# Exploring a minibinder interface with phosphoribosylglycinamide formyltransferase 1

The target was phosphoribosylglycinamide formyltransferase 1 from Chloroflexota.

Target sequence: MFLQVMDHILEETNYNKKNKILNIGWLSTGNGTGSLGLLDEGIKLHKKKIVQINYVFSNREYGEKEGSDKYIDLVKKNEIKTINLSSKKFKFDRGLPWKDIRVDYDNKVLSLISKFNVDILVAAGYMLFSPVICDKFRILNLHPALPDGPNGTWKNVIKSLVESKAKTSGVSIHIMTPDLDEGPNISFCKFKIQNNYHQDHTEIEKSEIFSSIREKQIMYERVLLRKTLYKISRGEINIKKDSYVDLTKEVEQSL

Starting minibinder sequence: MSGESERDRRFREFLASEKIIRATSRRAKDGEPITAEQLEAFFDAVRNVEGESEEDLLDFDDQEDEDLLPYLRELKAEYKARYG

A model of the two together, with the target as the first chain:
């Protein structure tokens, strides 16, 4: 039917003509398959003109690691501006513990990214704690746990889930604050954990349950980020308050 | 080359040494045998980065690298036992 084709064309066109396009500064360390997958979701929205990614900032520079080199290559392949400031080189040049130079690093990052007009930042696999940047920008942060779930890295989250024999977990997106992993919740999705906790695990990281949870984290986080950014761009999610939107059904329908 | 600062050259050498340290530590973690040549290359790399903390040799922002730290320490202890 003519209307179905016109609806698709109008949807894309109306994003550019009637709706304010969401301008994004993208932050990522870019050292892993998870980060790369999240970037791929952002790029899909960018190409459809649902969002505008004005730059991708990474705390890695080309030549430092294979993973982040692949990440930088993907950004450049899609003709998106890259901004880089190696945290490793920054530390190496100064010879001080990170805790003593973090603020100086963040101020330098801020000076590099403040030239761009963005509505929000998206921290998708950005591994640095950055309170200075949080004070200047509203930052969406993806955390591979439920809003009331364990804090820390994805690996620490899984260790906590296995130790507690949790039956569910999830992925959440919140506003980053100077208090690590504790900002207002925007959206989340849930997934079930296999209840096969009877395996003898001298090394929990080699267990089937550990890898099973990680696989779900990666699968669910990609869809959650895409759906959340889409809804923000349409005004269906308000980032200025604790929206606490359960997107489990929508995420699972798109897996 | 002559256009590269001393700091940039030292950083490049640091990255090369870090790669060797990481690769050998990963072999130890995986239970794979380490040849005498690999162990010597590991200790040359550690000497090239002398003055850096062990945590700085592995990326503080990379969980996979943090898992290598015990094996790095074990290899360093082995060298110390052999060469004092």
């Amino acid at each position: 039917m003519f209307l179905q084709v016109m609806d698709h064309i109008l949807e894309e066109t109306n994003y550019n003509k009637k709706n304010k396009i969401l301008n994004i500064g993208w932050l990522s360390t870019g050292n892993g398959t998870g980060s790369l997958g999240l970037l791929d979701e952002g790029i899909k929205l960018h190409k459809k003109k649902i969002v505008q990614i004005n730059y991708v900032f990474s705390n890695r520079e080309y030549g430092e690691k294979e993973g982040s080199d692949k990440y930088i290559d993907l950004v450049k392949k899609n003709e998106i501006k890259t901004i880089n400031l190696s945290s490793k080189k920054f530390k190496f040049d100064r010879g001080l513990p990170w805790k003593d130079i973090r603020v100086d690093y963040d101020n330098k990052v801020l000076s590099l990214i403040s030239k761009f007009n963005v509505d929000i930042l998206v921290a998708a696999g950005y591994m640095l704690f950055s309170p200075v940047i949080c004070d200047k920008f509203r930052i969406l942060n993806l955390h591979p746990a439920l809003p009331d779930g364990p804090n820390g890295t994805w690996k620490n989250v899984i260790k906590s889930l296995v130790e507690s024999k949790a039956k569910t977990s999830g992925v959440s997106i919140h506003i980053m604050t100077p208090d690590l992993d504790e900002g207002p919740n925007i959206s989340f999705c849930k997934f079930k954990i296999q209840n096969n906790y009877h395996q003898d695990h001298t090394e929990i990281e080699k267990s089937e349950i550990f890898s099973s949870i990680r696989e779900k984290q990666i699968m669910y986080e990609r869809v959650l980020l895409r759906k959340t950014l889409y809804k923000i761009s349409r005004g269906e999610i308000n980032i200025k308050k604790d929206s606490y939107v359960d997107l489990t059904k929508e995420v699972e329908q798109s897996l | 080359m002559s256009g590269e600062s001393e700091r940039d050259r030292r950083f490049r050498e640091f990255l090369a040494s870090e790669k060797i340290i990481r690769a050998t530590s990963r072999r130890a973690k995986d239970g794979e045998p380490i040849t005498a040549e690999q162990l010597e290359a590991f200790f040359d790399a550690v000497r090239n980065v002398e003055g850096e903390s062990e945590e700085d040799l592995l990326d503080f922002d990379d969980q996979e690298d943090e898992d290598l730290l015990p094996y790095l320490r074990e290899l360093k202890a082995e060298y110390k036992a052999r060469y004092g």

All structures and outcomes here were inferred from computational predictions of the interface, not measured.

## Helix 1 and the target's K65 and K88

The first variant carried R22E in the binder's helix 1, and its predicted effect was strongly negative. R22 had sat close to the target's K65 and K88, positive charge beside positive charge, so glutamate might have seemed a natural fit. Yet the variant could not be placed on the target with confidence, which the old contacts did not explain. The starting design remained the parent sequence, the best so far and the basis for the next variant.

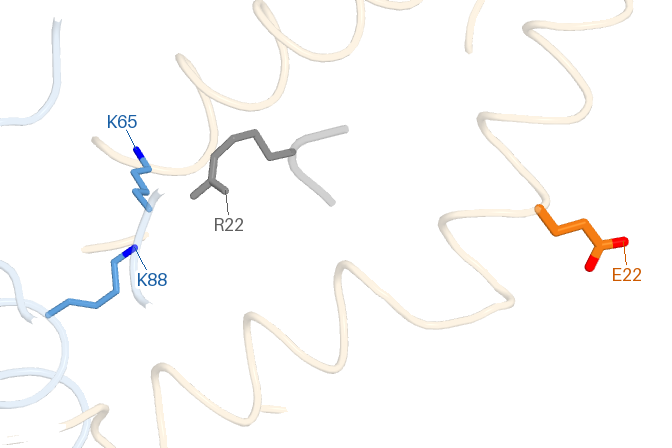
R22E laid onto the parent's pose, with the old side chain in gray, the new one in orange and the target's K65 and K88 in blue. Only one of the repeated predictions is pictured each time, with dashes for its possible hydrogen bonds; the text counts only contacts that most of the models share.

Pairing L15E in helix 1 with Y71W in helix 3 was predicted to be severely damaging. L15 had rested against the target's E64, whereas Y71 had no consistent partner, and no reliable binding arrangement emerged afterward. Putting one glutamate next to another may have caused repulsion, but the tryptophan could also have contributed.

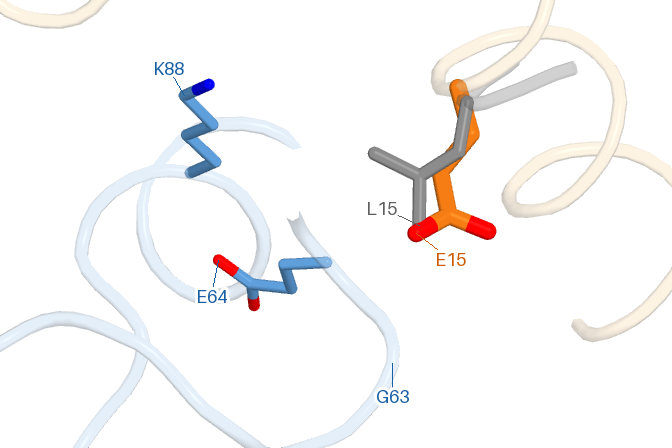
L15E near the target's G63, E64 and K88.

## The acidic loop and the target's K88 to D93 stretch

F14V in helix 1 and D61V in the binder's acidic loop were together predicted to be tolerated. F14 had packed against the target's F92, which the smaller valine only grazed. V61 kept the contact with target L128 but gave up aspartate's hydrogen bond to N59 and salt bridge to R60. New packing by the binder's R7, L15 and R22 may have offset these losses. With no clear gain, neither replacement was kept.

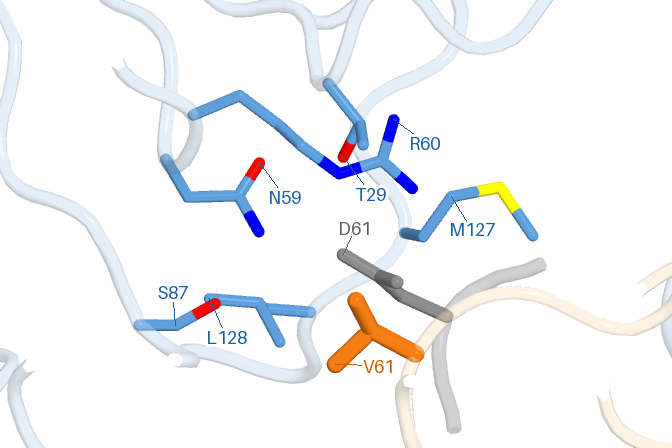
D61V among the target's N59, R60, S87 and L128.

R7N, near the start of helix 1, was predicted to be advantageous. The arginine had lain against the target's D93 without forming a salt bridge, while asparagine made a hydrogen bond to it. A short amide donor probably suited the distance to this carboxylate better than a long, flexible side chain did. R7N became part of the parent sequence.

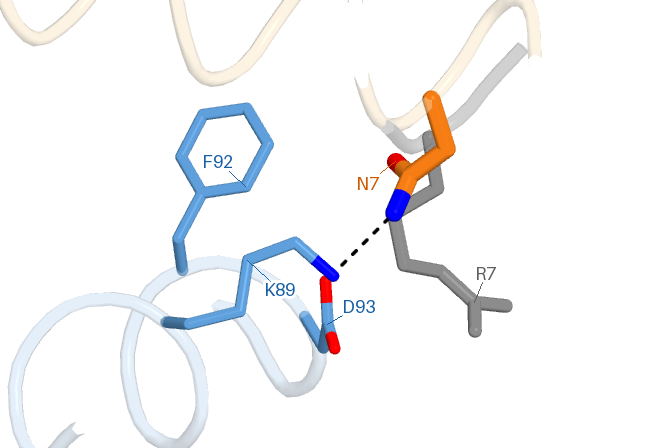
R7N beside the target's K89, F92 and D93.

The next variant combined two loop replacements, E52D and F60M, and the predicted effect was negative. In the parent, E52 formed a salt bridge with the target's K91, and F60 nestled against its S87, W98 and L128. Neither new residue held a lasting contact. Aspartate has less reach than glutamate and methionine lacks phenylalanine's flat face, so either could have been responsible. Both were dropped.

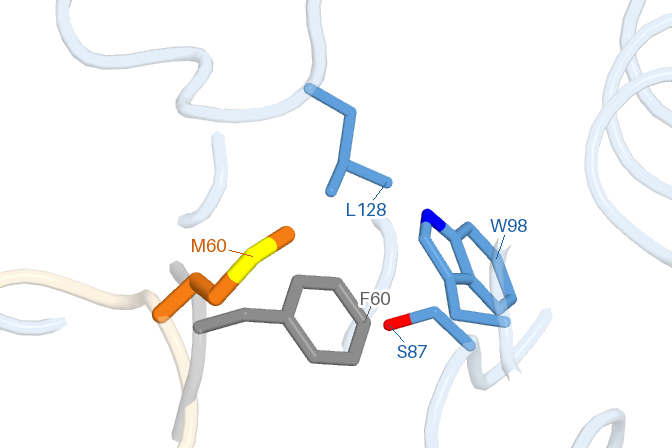
F60M with the target's S87, W98 and L128.

Back in helix 1, L15Y was predicted to be damaging. Tyrosine preserved leucine's packing against target E64 and also reached K88. Elsewhere, the binder's K19 gained a hydrogen bond to the backbone of target E64, and the backbone of the binder's own E64 gained one to target K155. These additions did not account for the decline, and leucine stayed.

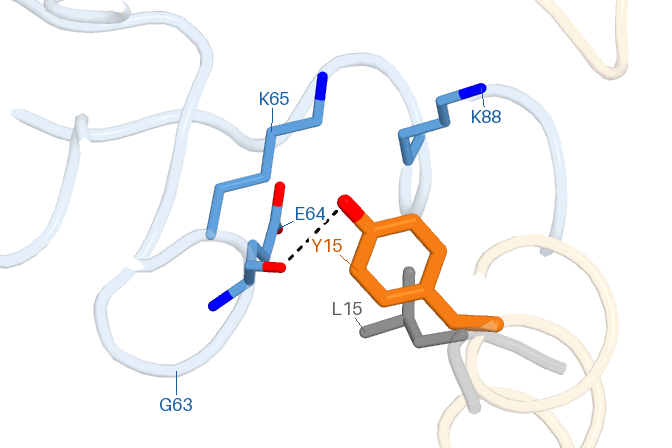
L15Y next to the target's G63, E64, K65 and K88.

One helical turn away, F11E had a strongly negative predicted effect. F11 had been packed among the target's E64, K88, K89 and F92, and with glutamate the binder had no dependable placement. Although lysines might appear to invite an acid, their long hydrocarbon stems also offer a nonpolar surface. Those stems and F92 probably made a better home for a ring than for a charge, and F11 was retained.

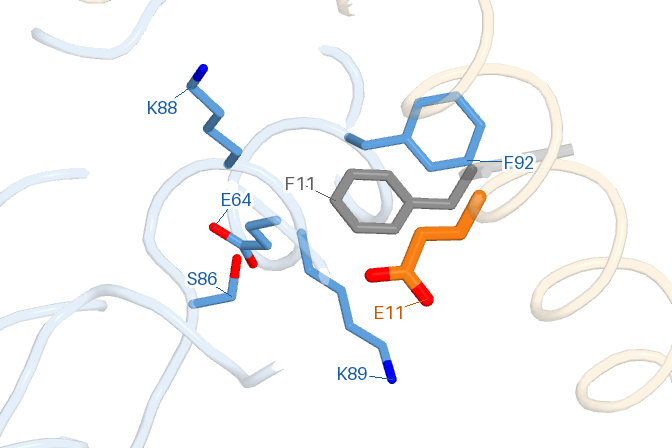
F11E amid the target's E64, K88, K89 and F92.

The loop replacement E52W was predicted to be tolerated. It exchanged a salt bridge with the target's K91 for packing against K91 and F92. Charge pairing and aromatic contact seemed to be of similar value at this spot, and the parent sequence kept its glutamate.

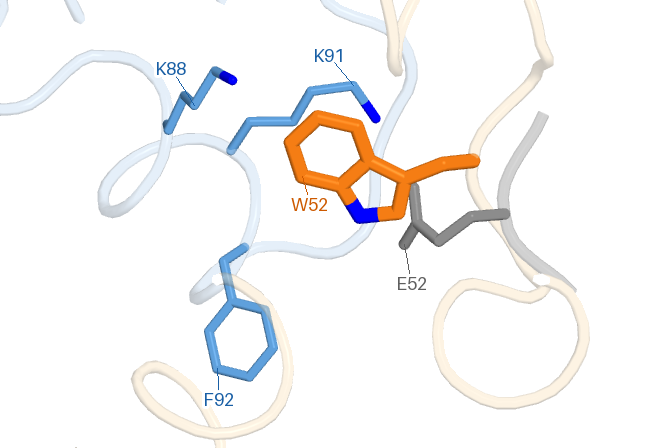
E52W alongside the target's K88, K91 and F92.

## Helix 3 and the middle of helix 1

In helix 3, E66T had a positive predicted effect and was carried forward with R7N. E66 had only brushed the target's T153, and threonine made no persistent contact at all. Elsewhere, the binder's D61 gained packing against target S87, while F60 lost touch with target L128 and D67 lost a salt bridge to target K159. The contacts offered no clear explanation, though removing a charge from a very acidic stretch of the binder may have helped indirectly.

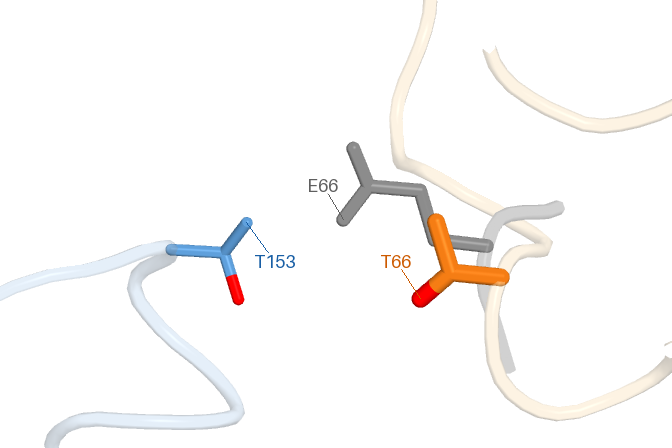
E66T near the target's T153.

E18W, in the middle of helix 1, was predicted to be highly damaging. Glutamate's salt bridge with the target's K88 gave way to tryptophan packing against the same lysine. The binder's F14 also came against K88, and D59 gained salt bridges to target R60 and K88. However, F11 lost contact with target E64, F60 with K88, and D56 with the backbone of W98. The bulky ring may have disturbed its neighbors while depriving K88 of a polar partner. It was not kept.

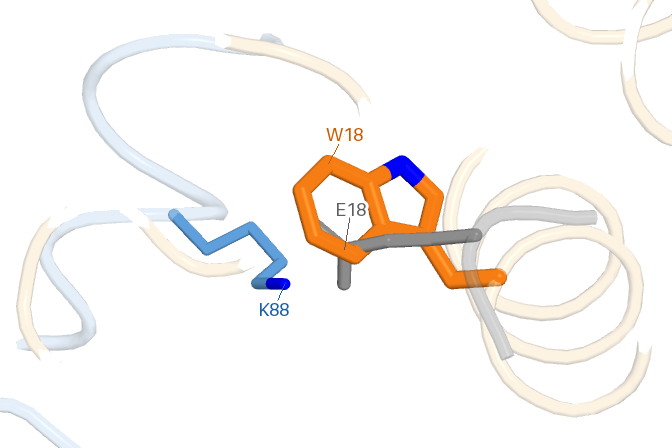
E18W beside the target's K88.

For Q63M with D67E, both in helix 3, the predicted effect was strongly negative. Q63 had lain against the target's M127 and T153, whereas methionine met W154 and R214 in a shifted binding pose. D67 had formed a salt bridge with target K155 while sitting near the like-charged E205, and E67 engaged neither steadily. The binder gained contacts around target K65 but lost others, including the salt bridge from its K29 to E205. Either replacement could have driven the shift, and the parent sequence stood.

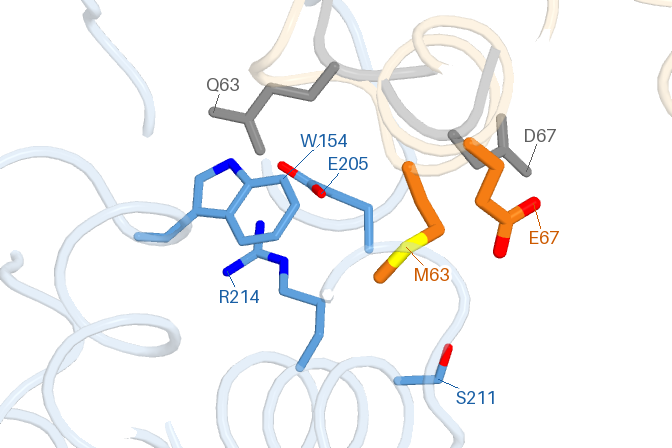
Q63M and D67E with the target's W154, E205, S211 and R214, shown with the old binder laid onto the new pose.

A variant with F11Q and D30W, both in helix 1, was predicted to be severely damaging. D30 had made only glancing contact with the target's K206, while F11 had been surrounded by its E64, K88, K89 and F92. The new sequence yielded no trustworthy complex and was set aside. Given the F11E result, losing the ring was the likelier cause, although D30W was not tested alone.

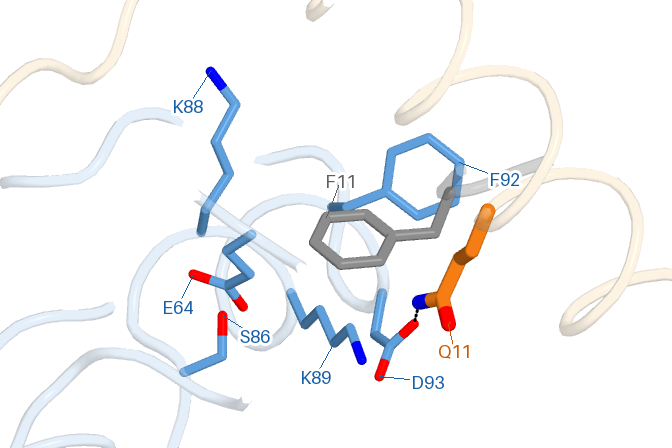
F11Q among the target's E64, K88, K89, F92 and D93.

E18Q in helix 1 together with Q63P at the start of helix 3 was predicted to be advantageous. Q18 traded the salt bridge with target K88 for a hydrogen bond and packing. P63 maintained glutamine's contacts with target M127 and T153, and proline's restricted backbone often suits the first turn of a helix. The binder's F14 and L15 also closed against K88, and D59 gained a salt bridge to target K65, while E52 and D56 gave up some contacts around target K91 and W98. The credit could not be divided, and both replacements entered the parent sequence.

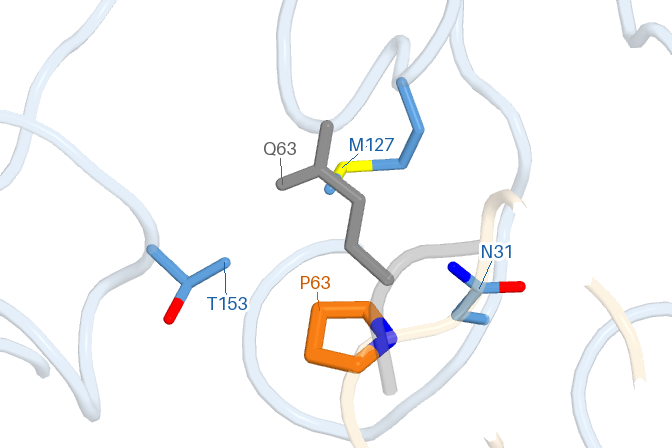
Q63P near the target's N31, M127 and T153.

## The helix 1 face against the target's K89 and F92

On this parent, F11L had a strongly negative predicted effect. Leucine still touched the target's K89 and F92 but no longer reached K88. Nearby, the binder's F14 lost target K88 and L15 lost target E64, although D61 gained a hydrogen bond to target S87. Hydrophobicity alone appeared insufficient at position 11, which suggested that the ring's size and flat shape mattered. Phenylalanine stayed.

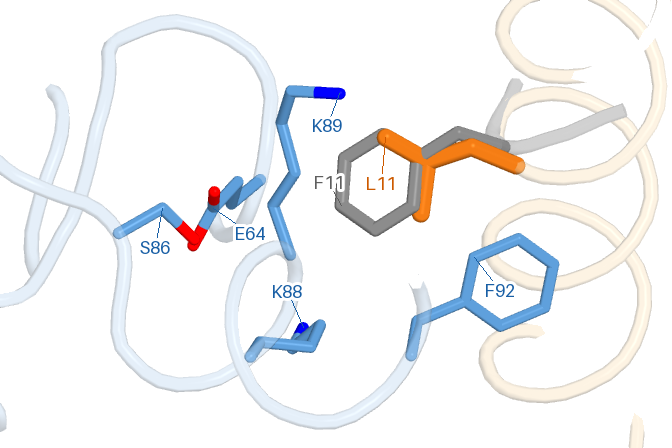
F11L facing the target's E64, K88, K89 and F92.

Combining F11E with Q18V along helix 1 was predicted to be highly damaging. It removed both the ring that lay against the target's K88, K89 and F92 and the amide that hydrogen-bonded to K88, leaving the binder's position uncertain. F11E alone had done similar harm in an earlier parent, so this discarded variant revealed little about valine at position 18.

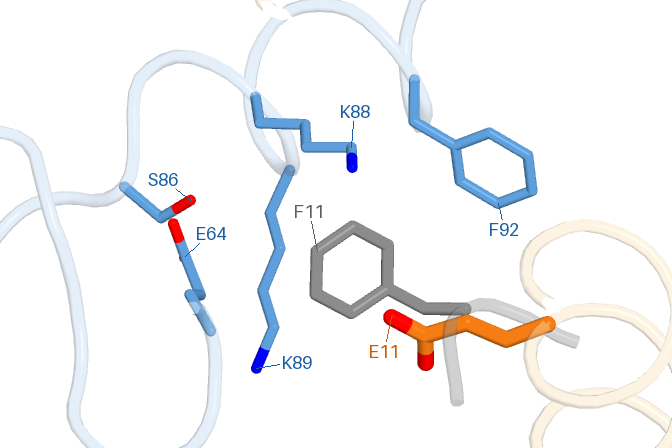
F11E with the target's E64, S86, K88, K89 and F92.

D8E, early in helix 1, was predicted to be tolerated. Aspartate had formed a salt bridge with the target's K89, and the longer glutamate found no regular partner. That bridge probably contributed little, as is common for charge pairs exposed to water. The parent sequence was unchanged.

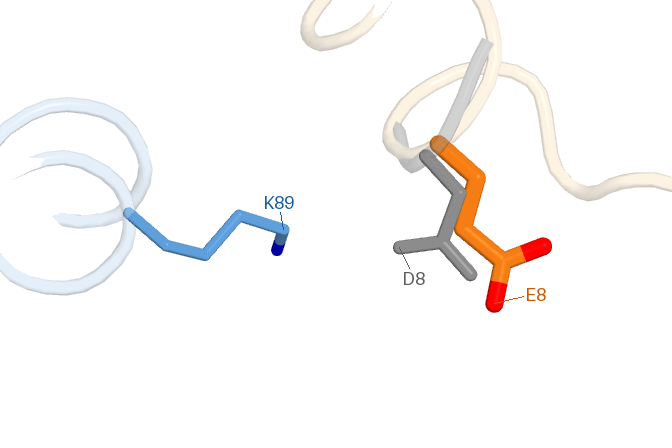
D8E near the target's K89.

When F11L in helix 1 was joined by D65H in helix 3, the predicted effect was strongly negative. F11 had packed against the target's K88, K89 and F92, and the binder's D65 had formed a salt bridge with target K65. Unlike F11L alone, the pair produced no convincing bound arrangement, hinting that losing the acid added to the harm. Neither replacement was adopted.

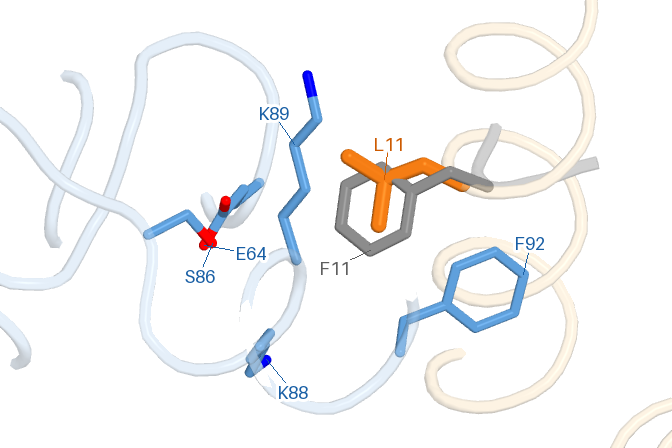
F11L beside the target's E64, S86, K88, K89 and F92.

F11Y in helix 1 was predicted to be tolerated. Tyrosine preserved the ring's packing against the target's K88, K89 and F92, added packing against E64, and formed hydrogen bonds to E64 and the K89 backbone. The binder's D59 gained packing against K88, while F14 and L15 lost theirs. The aromatic ring seemed to be the essential feature, with the hydroxyl bringing no net benefit, and the parent sequence kept F11.

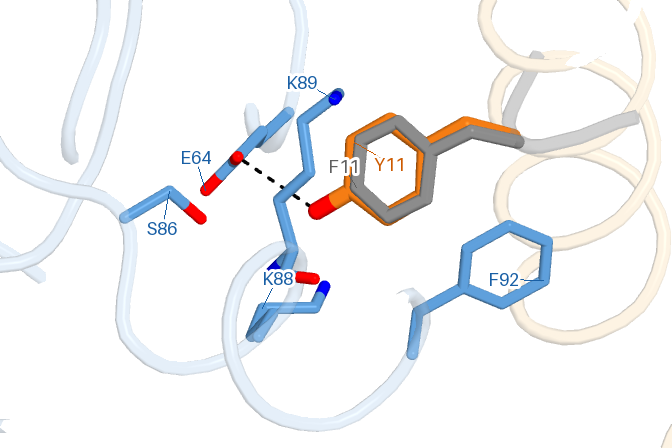
F11Y among the target's E64, K88, K89 and F92.

## The interface as a whole

The best design carried R7N, E18Q, Q63P and E66T. Their combined predicted effect relative to the start was strongly positive, and the interface was modelled with confidence.

Final sequence: MSGESENDRRFREFLASQKIIRATSRRAKDGEPITAEQLEAFFDAVRNVEGESEEDLLDFDDPEDTDLLPYLRELKAEYKARYG

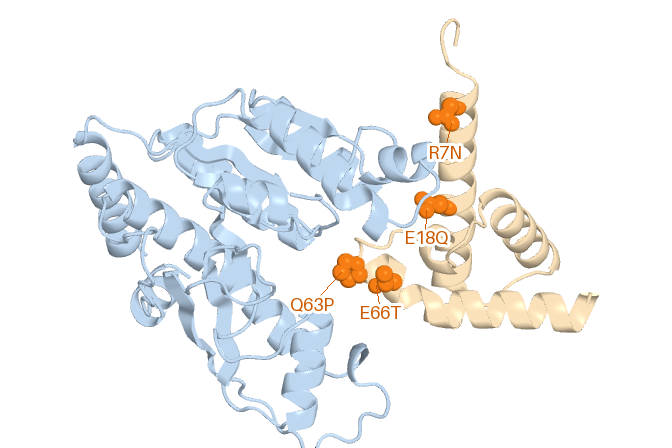
The whole final complex, with the target in pale blue, the binder in pale orange and the side chains that differ from the start as orange spheres.

Most clearly, the predictions favored an aromatic ring at binder position 11, lying against the target's K88, K89 and F92. Phenylalanine and tyrosine both served, whereas leucine and glutamate did not. Around that anchor, they favored asparagine at 7 to hydrogen-bond with target D93, leucine at 15, and a polar partner for target K88 at 18, either glutamate or the glutamine that arrived with P63. Positions 8 and 52 appeared more forgiving, as did 14 and 61 when changed together.

Beyond helix 1, the favored design placed F60 against the target's W98 and L128 and P63 against its M127 and T153, with an uncharged threonine at 66. The binder's D59, D61, D62 and D65 met the target's R60 and K65 patch, and its E64 and D67 paired with target K155. Apart from T66, these residues were changed only in pairs or not at all, so their individual importance was less certain.

The predictions argued against large aromatics at 15 or 18, against the E52D with F60M and Q63M with D67E combinations, and against making 11 or 22 acidic simply because lysines lay nearby. On this lysine-rich surface, they favored keeping nonpolar packing against the target's K88, K89 and F92, with polar and acidic partners arranged around it.